# Minibinder variants against a Comamonadaceae lysozyme

The target is a lysozyme from Comamonadaceae.

Target sequence: MDAANLKTSAEGHTIMHYFEQCRLEAYPDPGTGGAPWTIGWGDTGPDVVPGLVITQEEADQRYANRLHREFEPGVVDLLQREPTQAQFDALVSLAYNIGLANFRGSTVLRKFNQGDDIGAADAILMWNKAGGKVMLGLKRRRTAERARFLGASGKQATAVGAAVSS

Starting binder sequence: MEEEESSEEGKFLRKILEEAKELIKKTAHLFKPQQGLELEMLVNNAEEGLEEGDVEEAKLYIKMIFDLLEDVIKER

Predicted starting complex, target first:
Amino acid sequence: MDAANLKTSAEGHTIMHYFEQCRLEAYPDPGTGGAPWTIGWGDTGPDVVPGLVITQEEADQRYANRLHREFEPGVVDLLQREPTQAQFDALVSLAYNIGLANFRGSTVLRKFNQGDDIGAADAILMWNKAGGKVMLGLKRRRTAERARFLGASGKQATAVGAAVSS
Amino acid sequence: MEEEESSEEGKFLRKILEEAKELIKKTAHLFKPQQGLELEMLVNNAEEGLEEGDVEEAKLYIKMIFDLLEDVIKER
């Protein structure tokens, strides 16, 4: 896989926007109670500090910039085989949430590169904690990402994830 | 009834999970940091499944524990 011009599809954006919830004022990590601080569509970074407030337009621009500049290329660089669009959407959504460093060392990536699609899909589910605590929102998101990886539409994947109750 | 049958399977899975945890301890010196992190996550997830009576969830994570341990050992 090289030179591929892979982009997250509208189906992937549906999932990410559902689970990242757009916030216009910076808030702390629910699992840690502090850093890293988050704003917009799940955006973190050194400029996201307590008290930061942005507009909706700014949130949308931050999301697009980080996705196109960092996460889409970062995921592409790690893949050793061509993904389907659904697989790519799911892997980008996962990497956006857990970080490229965690994705690089993950069983998800290893199984995908080995051609074990089911193993990769199932490994997505393990990433369900923040600050050492299982978070229902993360269980729902991982379930949606697994469903997308396996071919579900963004709407179907979101519904499957949202149905997880514990 | 059905709840008792699930409880028996849960007891069996608990025994298997405890065996996996012992194997993790015995092989810990072989882990790369990321592997150790994932094994810890998998054990915690399996335990949650058992505590909630979700035997299918517990089975999934227990299988992943053994799959990862096998990979760690083969890499050596």

All structures here are computer models, and the binding outcomes are predictions drawn from them rather than measurements.

## Helices 2 and 3 of the binder

The first variant combines Q34G, N45W and E48Q in binder helix 2 with Y61L in helix 3. Q34 touches target N102 and G105, N45 hydrogen-bonds to target N128, K129 and the M126 backbone, and E48 rests on target V134. Y61 covers target L125 and M126, hydrogen-bonding to the L125 backbone. Computed binding goes down sharply, and the starting design remains the incumbent, the best so far. No reliable complex emerges, perhaps because tryptophan cannot reproduce the polar contacts of N45, though any of the replacements could contribute.

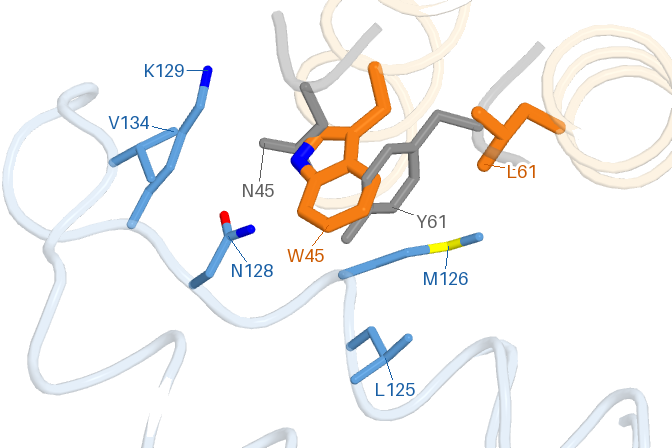
N45W and Y61L near target L125, M126, N128 and K129, with old side chains gray, new ones orange and target residues blue. These views use one predicted model apiece and draw its polar contacts as dashes; the text follows the consensus of the predictions, so the two can differ.

Next come Q34N and D71E. Q34 hydrogen-bonds to the target N102 backbone, while D71, in helix 3, forms salt bridges with target R110 and K111. The pair is predicted to strengthen binding and becomes the incumbent. N34 keeps only the packing on G105, E71 only the packing on R110, and binder L37 now meets target W127. That new hydrophobic contact may outweigh the lost polar ones.

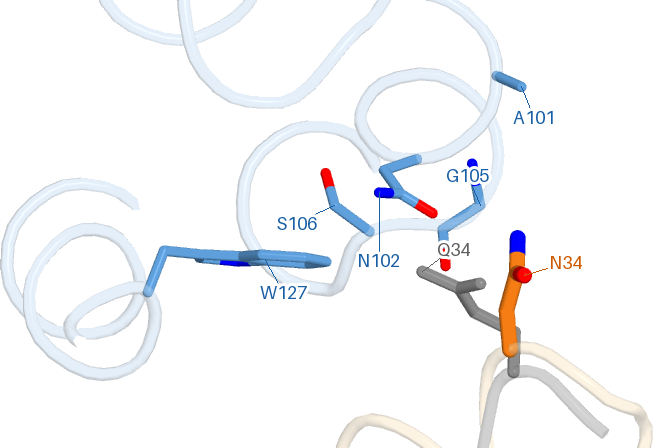
Q34N beside target N102, G105 and W127.

L37P and E71T replace the leucine on target W127 and the glutamate on target R110. The predicted effect is strongly negative, and the model cannot place the binder with confidence. Proline lacks the backbone NH that a helix uses for hydrogen bonding, so distortion of helix 2 is a likely cause.

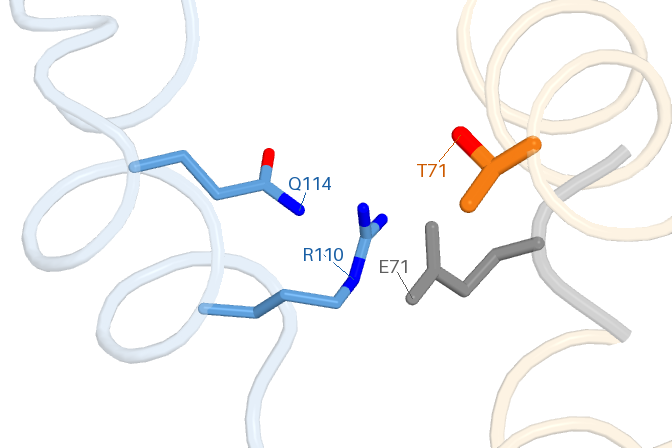
E71T beside target R110 and Q114.

## The surface around target T107 and R110

The next variant carries E38D, L42Y, L68Y and E71R. Binder E38 lies against target S106, T107, M126 and W127, hydrogen-bonding to both the side chain and backbone of T107. L42 contacts M126, L68 grazes T107 and R110, and E71 leans on R110. The set is predicted to be highly deleterious and yields no dependable pose. Aspartate may be too short to reach T107, the tyrosines may crowd the interface, and R71 would face another positive charge.

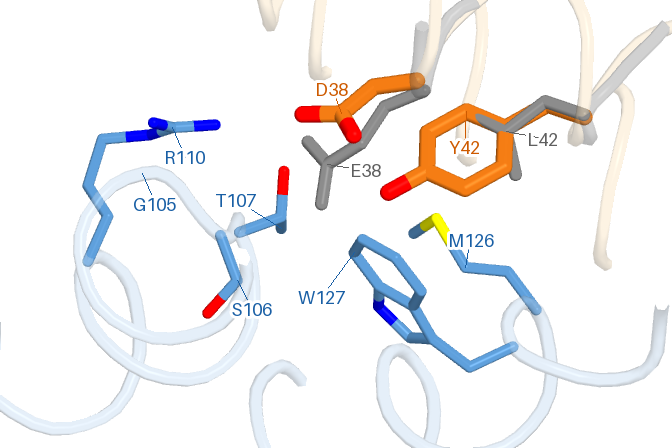
E38D and L42Y, overlaid on the incumbent's pose, near target T107, M126 and W127.

E57G and L68G remove helix 3 side chains that only brush the target, at K139 and at T107 and R110 respectively. Computed binding drops steeply, and the binder's position becomes uncertain. Such faint contacts hardly explain this; the flexible glycines more plausibly destabilize the helix.

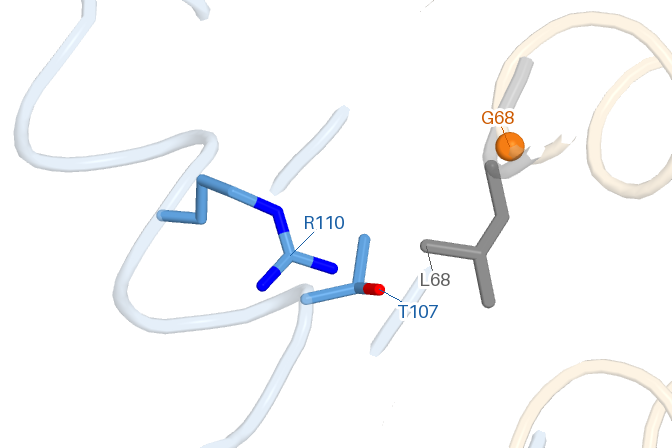
L68G near target T107 and R110.

E52H changes a helix 2 residue with no lasting target contact, and L68P changes the leucine at the edge of target T107 and R110. Together they are predicted to be very harmful. No trustworthy complex forms, probably because proline disrupts helix 3.

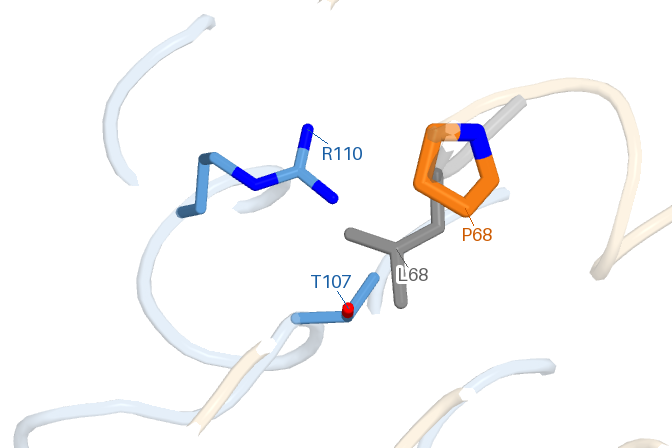
L68P near target T107 and R110.

E38K, E52D, Y61S and E71R are tried together. E38 bonds to target T107, E52 is free of the target, Y61 covers target L125 and M126, and E71 touches target R110. This is predicted to weaken binding greatly, with no settled pose. Lysine cannot accept hydrogen bonds from T107 and serine offers little hydrophobic surface, so several losses may add up.

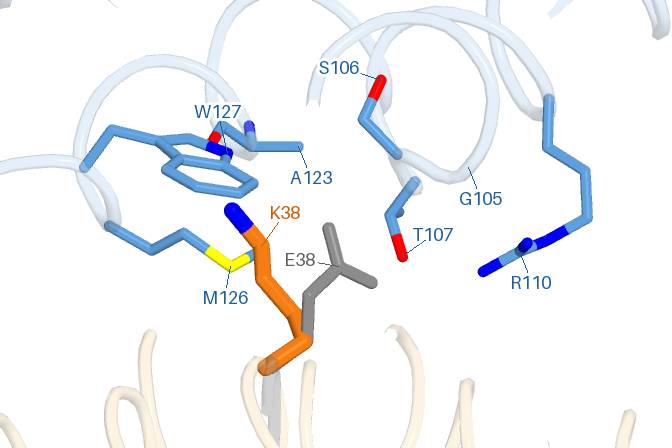
E38K, overlaid on the incumbent's pose, near target S106, T107 and R110.

E38F and N45E replace the hydrogen-bonding partners of target T107 and of the target M126–K129 stretch. Computed binding falls a long way, and the model finds no convincing placement. Phenylalanine cannot bond to T107, and glutamate, unlike asparagine, cannot donate a hydrogen bond to a backbone carbonyl.

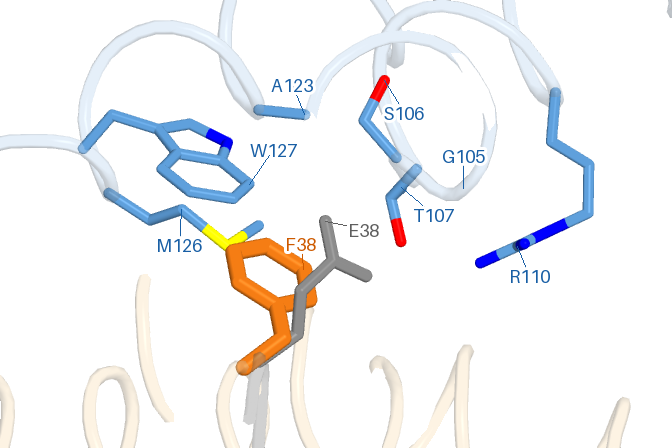
E38F, overlaid on the incumbent's pose, among target T107, M126 and W127.

Another variant pairs E38F, at the T107 contact, with E48L, where glutamate rests on target V134. The predicted effect is strongly negative, again without a reliable complex. N45 is intact this time, which casts suspicion on the shared E38F, although it is never tested alone.

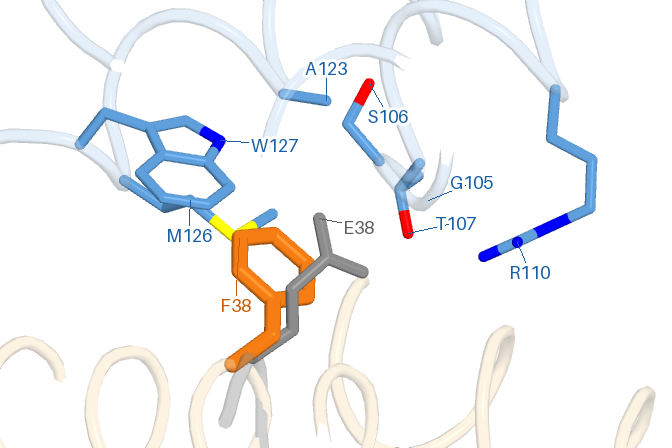
E38F, overlaid on the incumbent's pose, near target G105, S106 and T107.

## Target D122 to K139 and the flanking contacts

S7R in helix 1 and K32T in a loop, both without steady target contacts, accompany Y61F and M64L. Y61 packs and hydrogen-bonds at target L125, and M64 lies on target D122 and A123. The combination is predicted to be neutral, so the incumbent stays. F61 still covers L125 and M126, while L64 only skims its surroundings. The ring at 61 appears to matter more than its hydroxyl.

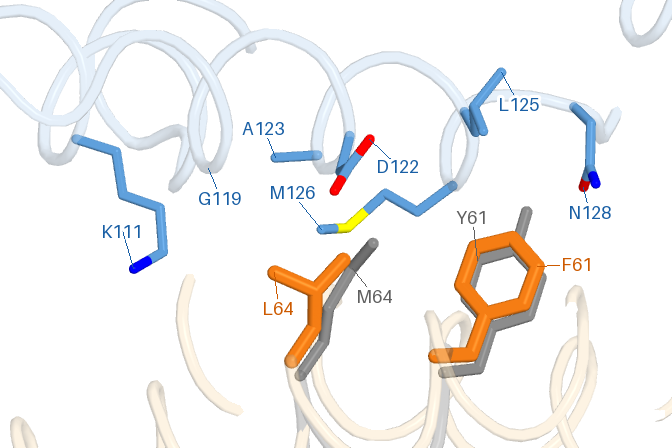
Y61F and M64L near target D122, A123, L125 and M126.

E48Q and L68I alter the residue on target V134 and the one grazing target T107 and R110. Computed binding goes down, and the variant is set aside. Both new side chains keep those contacts, but binder E71 loses its packing on R110. Branched isoleucine may shift helix 3, or the missing charge at 48 may matter near target K139.

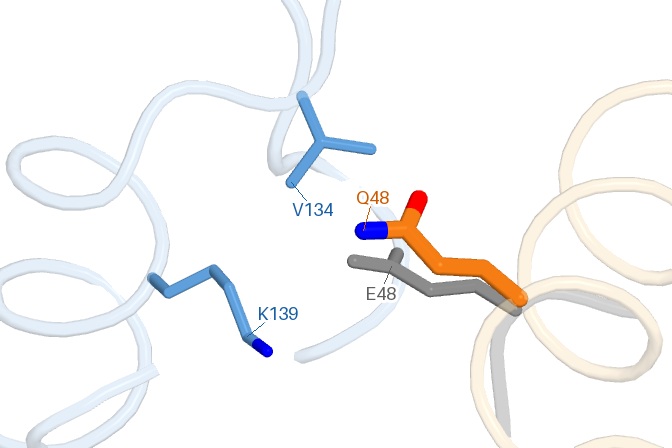
E48Q beside target V134 and K139.

Q35E changes a helix 2 residue with no steady target partner, while E71T shortens the side chain lying on target R110. The pair is predicted to be beneficial and becomes the incumbent. T71 keeps the packing and adds a hydrogen bond to R110, a plausible source of the gain, though E35 could help indirectly. This also points to proline as the problem in the earlier L37P and E71T variant.

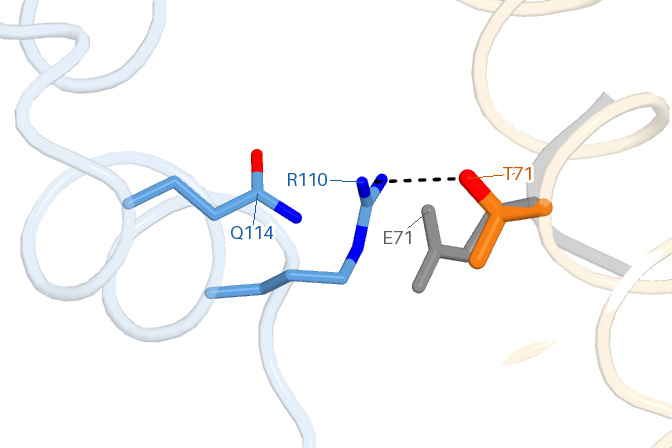
E71T with target R110 and Q114.

The following variant has E38D, M41Y, E57K and D67G. E38 bonds to target T107, M41 lies across target M126 and W127, E57 brushes target K139, and D67 forms salt bridges with target R110 and K111. It is predicted to weaken binding severely. The binder moves to a different site, with D38 pairing with target R146 and Y41 lying on target A147, A152 and Q156. These contacts probably reflect the loss of the original fit.

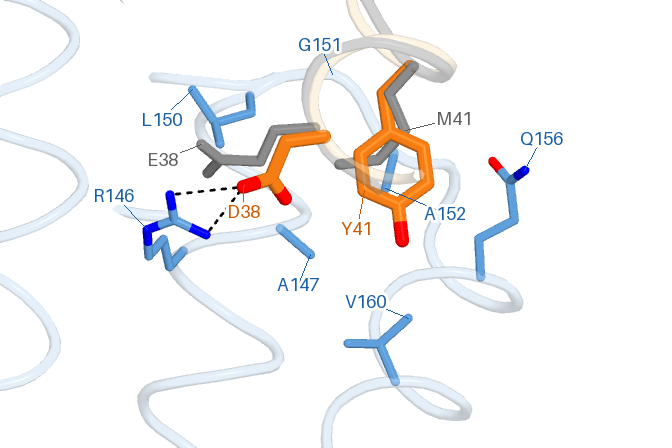
E38D and M41Y near target R146, A147 and A152, with the incumbent laid onto the variant's pose.

M41Q, N44S, E57M and R76N come next. M41 contacts target M126 and W127, N44 contacts target K129, E57 barely reaches target K139, and terminal R76 has no partner. Computed binding is essentially unchanged, and the incumbent is kept. Q41 retains W127, S44 hydrogen-bonds to K129, and M57 grazes target L125. Position 41 evidently tolerates a polar side chain, though gains and losses may cancel.

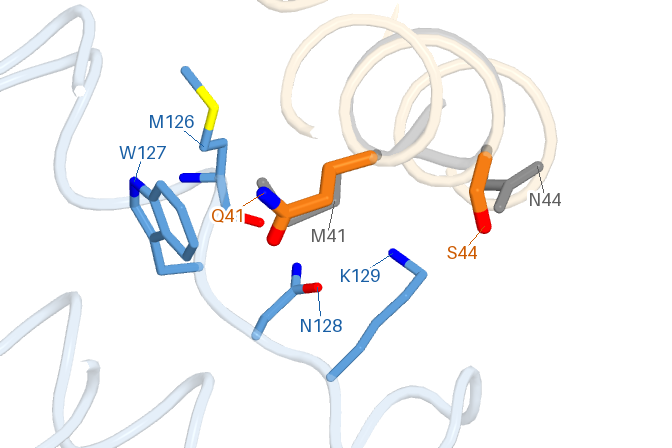
M41Q and N44S beside target M126, W127 and K129.

N44W enlarges the residue against target K129, and L68D puts a charge on the fringe of target T107 and R110. The result is predicted to be very harmful, with no credible pose. Tryptophan may crowd the K129 loop, and aspartate may disturb hydrophobic packing that supports helix 3.

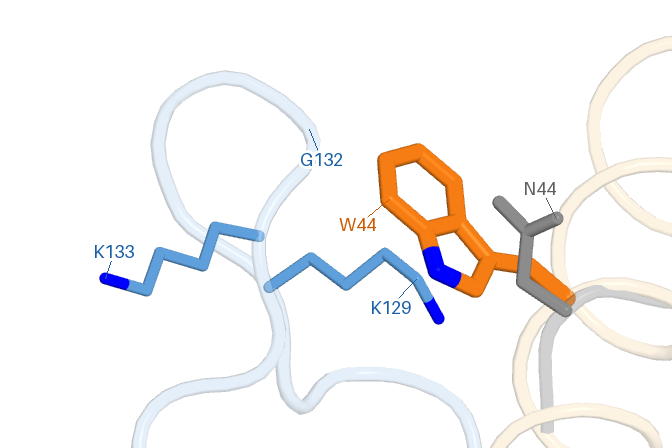
N44W near target K129, G132 and K133.

N34L, E38W, E48Y and T71E are then combined. N34 sits on target G105, E38 bonds to target T107, E48 grazes target V134 and K139, and T71 bonds to target R110. The predicted effect is heavily negative, and the binder has no well-defined placement. A bulky tryptophan in place of the T107 partner is the leading suspect, consistent with the other variants at 38.

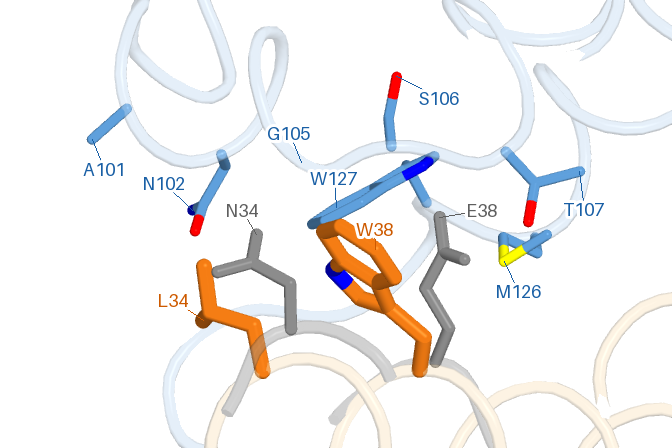
E38W and N34L, overlaid on the incumbent's pose, near target G105, T107 and W127.

E48Y and T71E, at the target V134 and R110 contacts, now join M41N and Y61F. M41 rests on target M126 and W127, and Y61 touches M126 and bonds to the target L125 backbone. Computed binding goes up, making this the incumbent. Y48 packs on target V134, K139 and S166, F61 covers L125 and M126, and N41 keeps M126 while hydrogen-bonding to target K129. Binder E40 also gains a salt bridge to K129. In exchange, N45 releases K129, D67 loses its salt bridges to target R110 and K111, and E71 barely reaches R110. Broader packing and the new K129 partners probably outweigh these losses, but no single replacement can be credited.

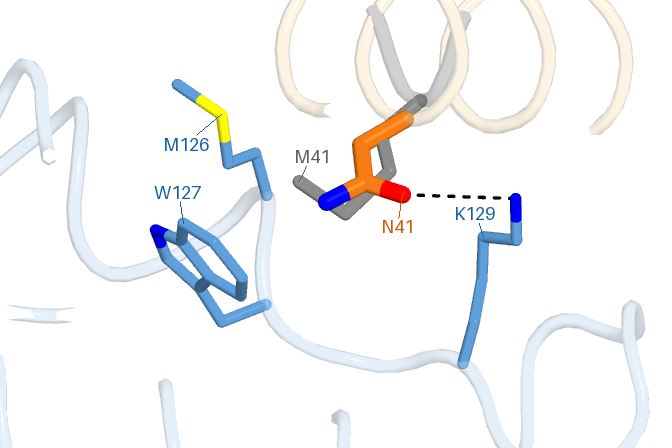
M41N beside target M126, W127 and K129.

E57K, L60K, F61I and M64K all fall in helix 3. E57 now forms a salt bridge with target K139, L60 and M64 lie on target D122, and F61 covers target L125 and M126. The set is predicted to be strongly deleterious and gives no reliable complex. K57 would repel K139, and lysines near D122 apparently cannot make up for lost hydrophobic packing and the missing ring.

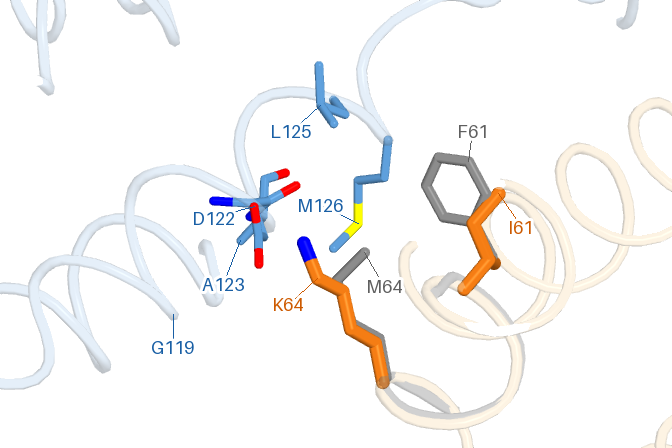
M64K and F61I, overlaid on the incumbent's pose, near target D122, A123, L125 and M126.

## The interface as a whole

The best design is the incumbent carrying Q34N, Q35E, M41N, E48Y, Y61F and D71E relative to the start. Its modelled interface is confident, and its predicted binding is far stronger than the starting design's.

Final binder sequence: MEEEESSEEGKFLRKILEEAKELIKKTAHLFKPNEGLELENLVNNAEYGLEEGDVEEAKLFIKMIFDLLEEVIKER

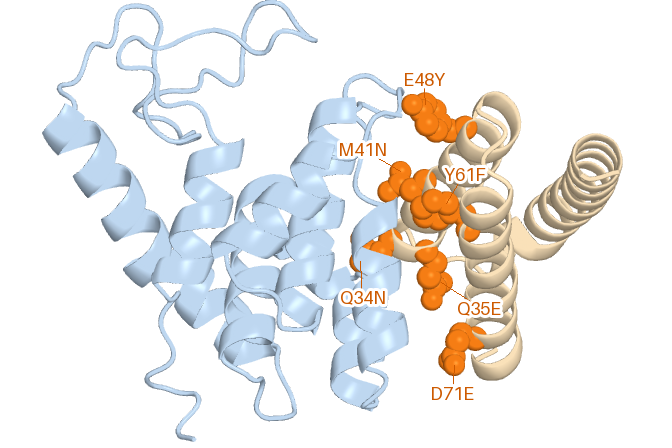
The final complex, with the target pale blue, the binder pale orange and side chains that differ from the start as orange spheres.

The predictions favor an intact helical pair presenting hydrophobic side chains to target D122–W127: binder L37 on W127, L42 on M126, L60 and M64 around D122, and an aromatic ring at 61 over L125 and M126. They favor glutamate at 38 for target T107, since every variant that replaces it fares far worse, albeit always alongside other changes. They also favor N45 for target N128 and the M126 backbone, with E40 and compact polar residues at 41 and 44 around target K129. At the edges, the preferred design has N34 on target G105, Y48 over target V134 and E57 paired with target K139, while 71 accepts glutamate or threonine.

The predictions argue against proline or glycine in these helices, tryptophan at 44 or 45, and positive charges facing target R110 or K139. Leucine is best kept at 68, where every variant with a replacement lowers computed binding even though the leucine hardly contacts the target.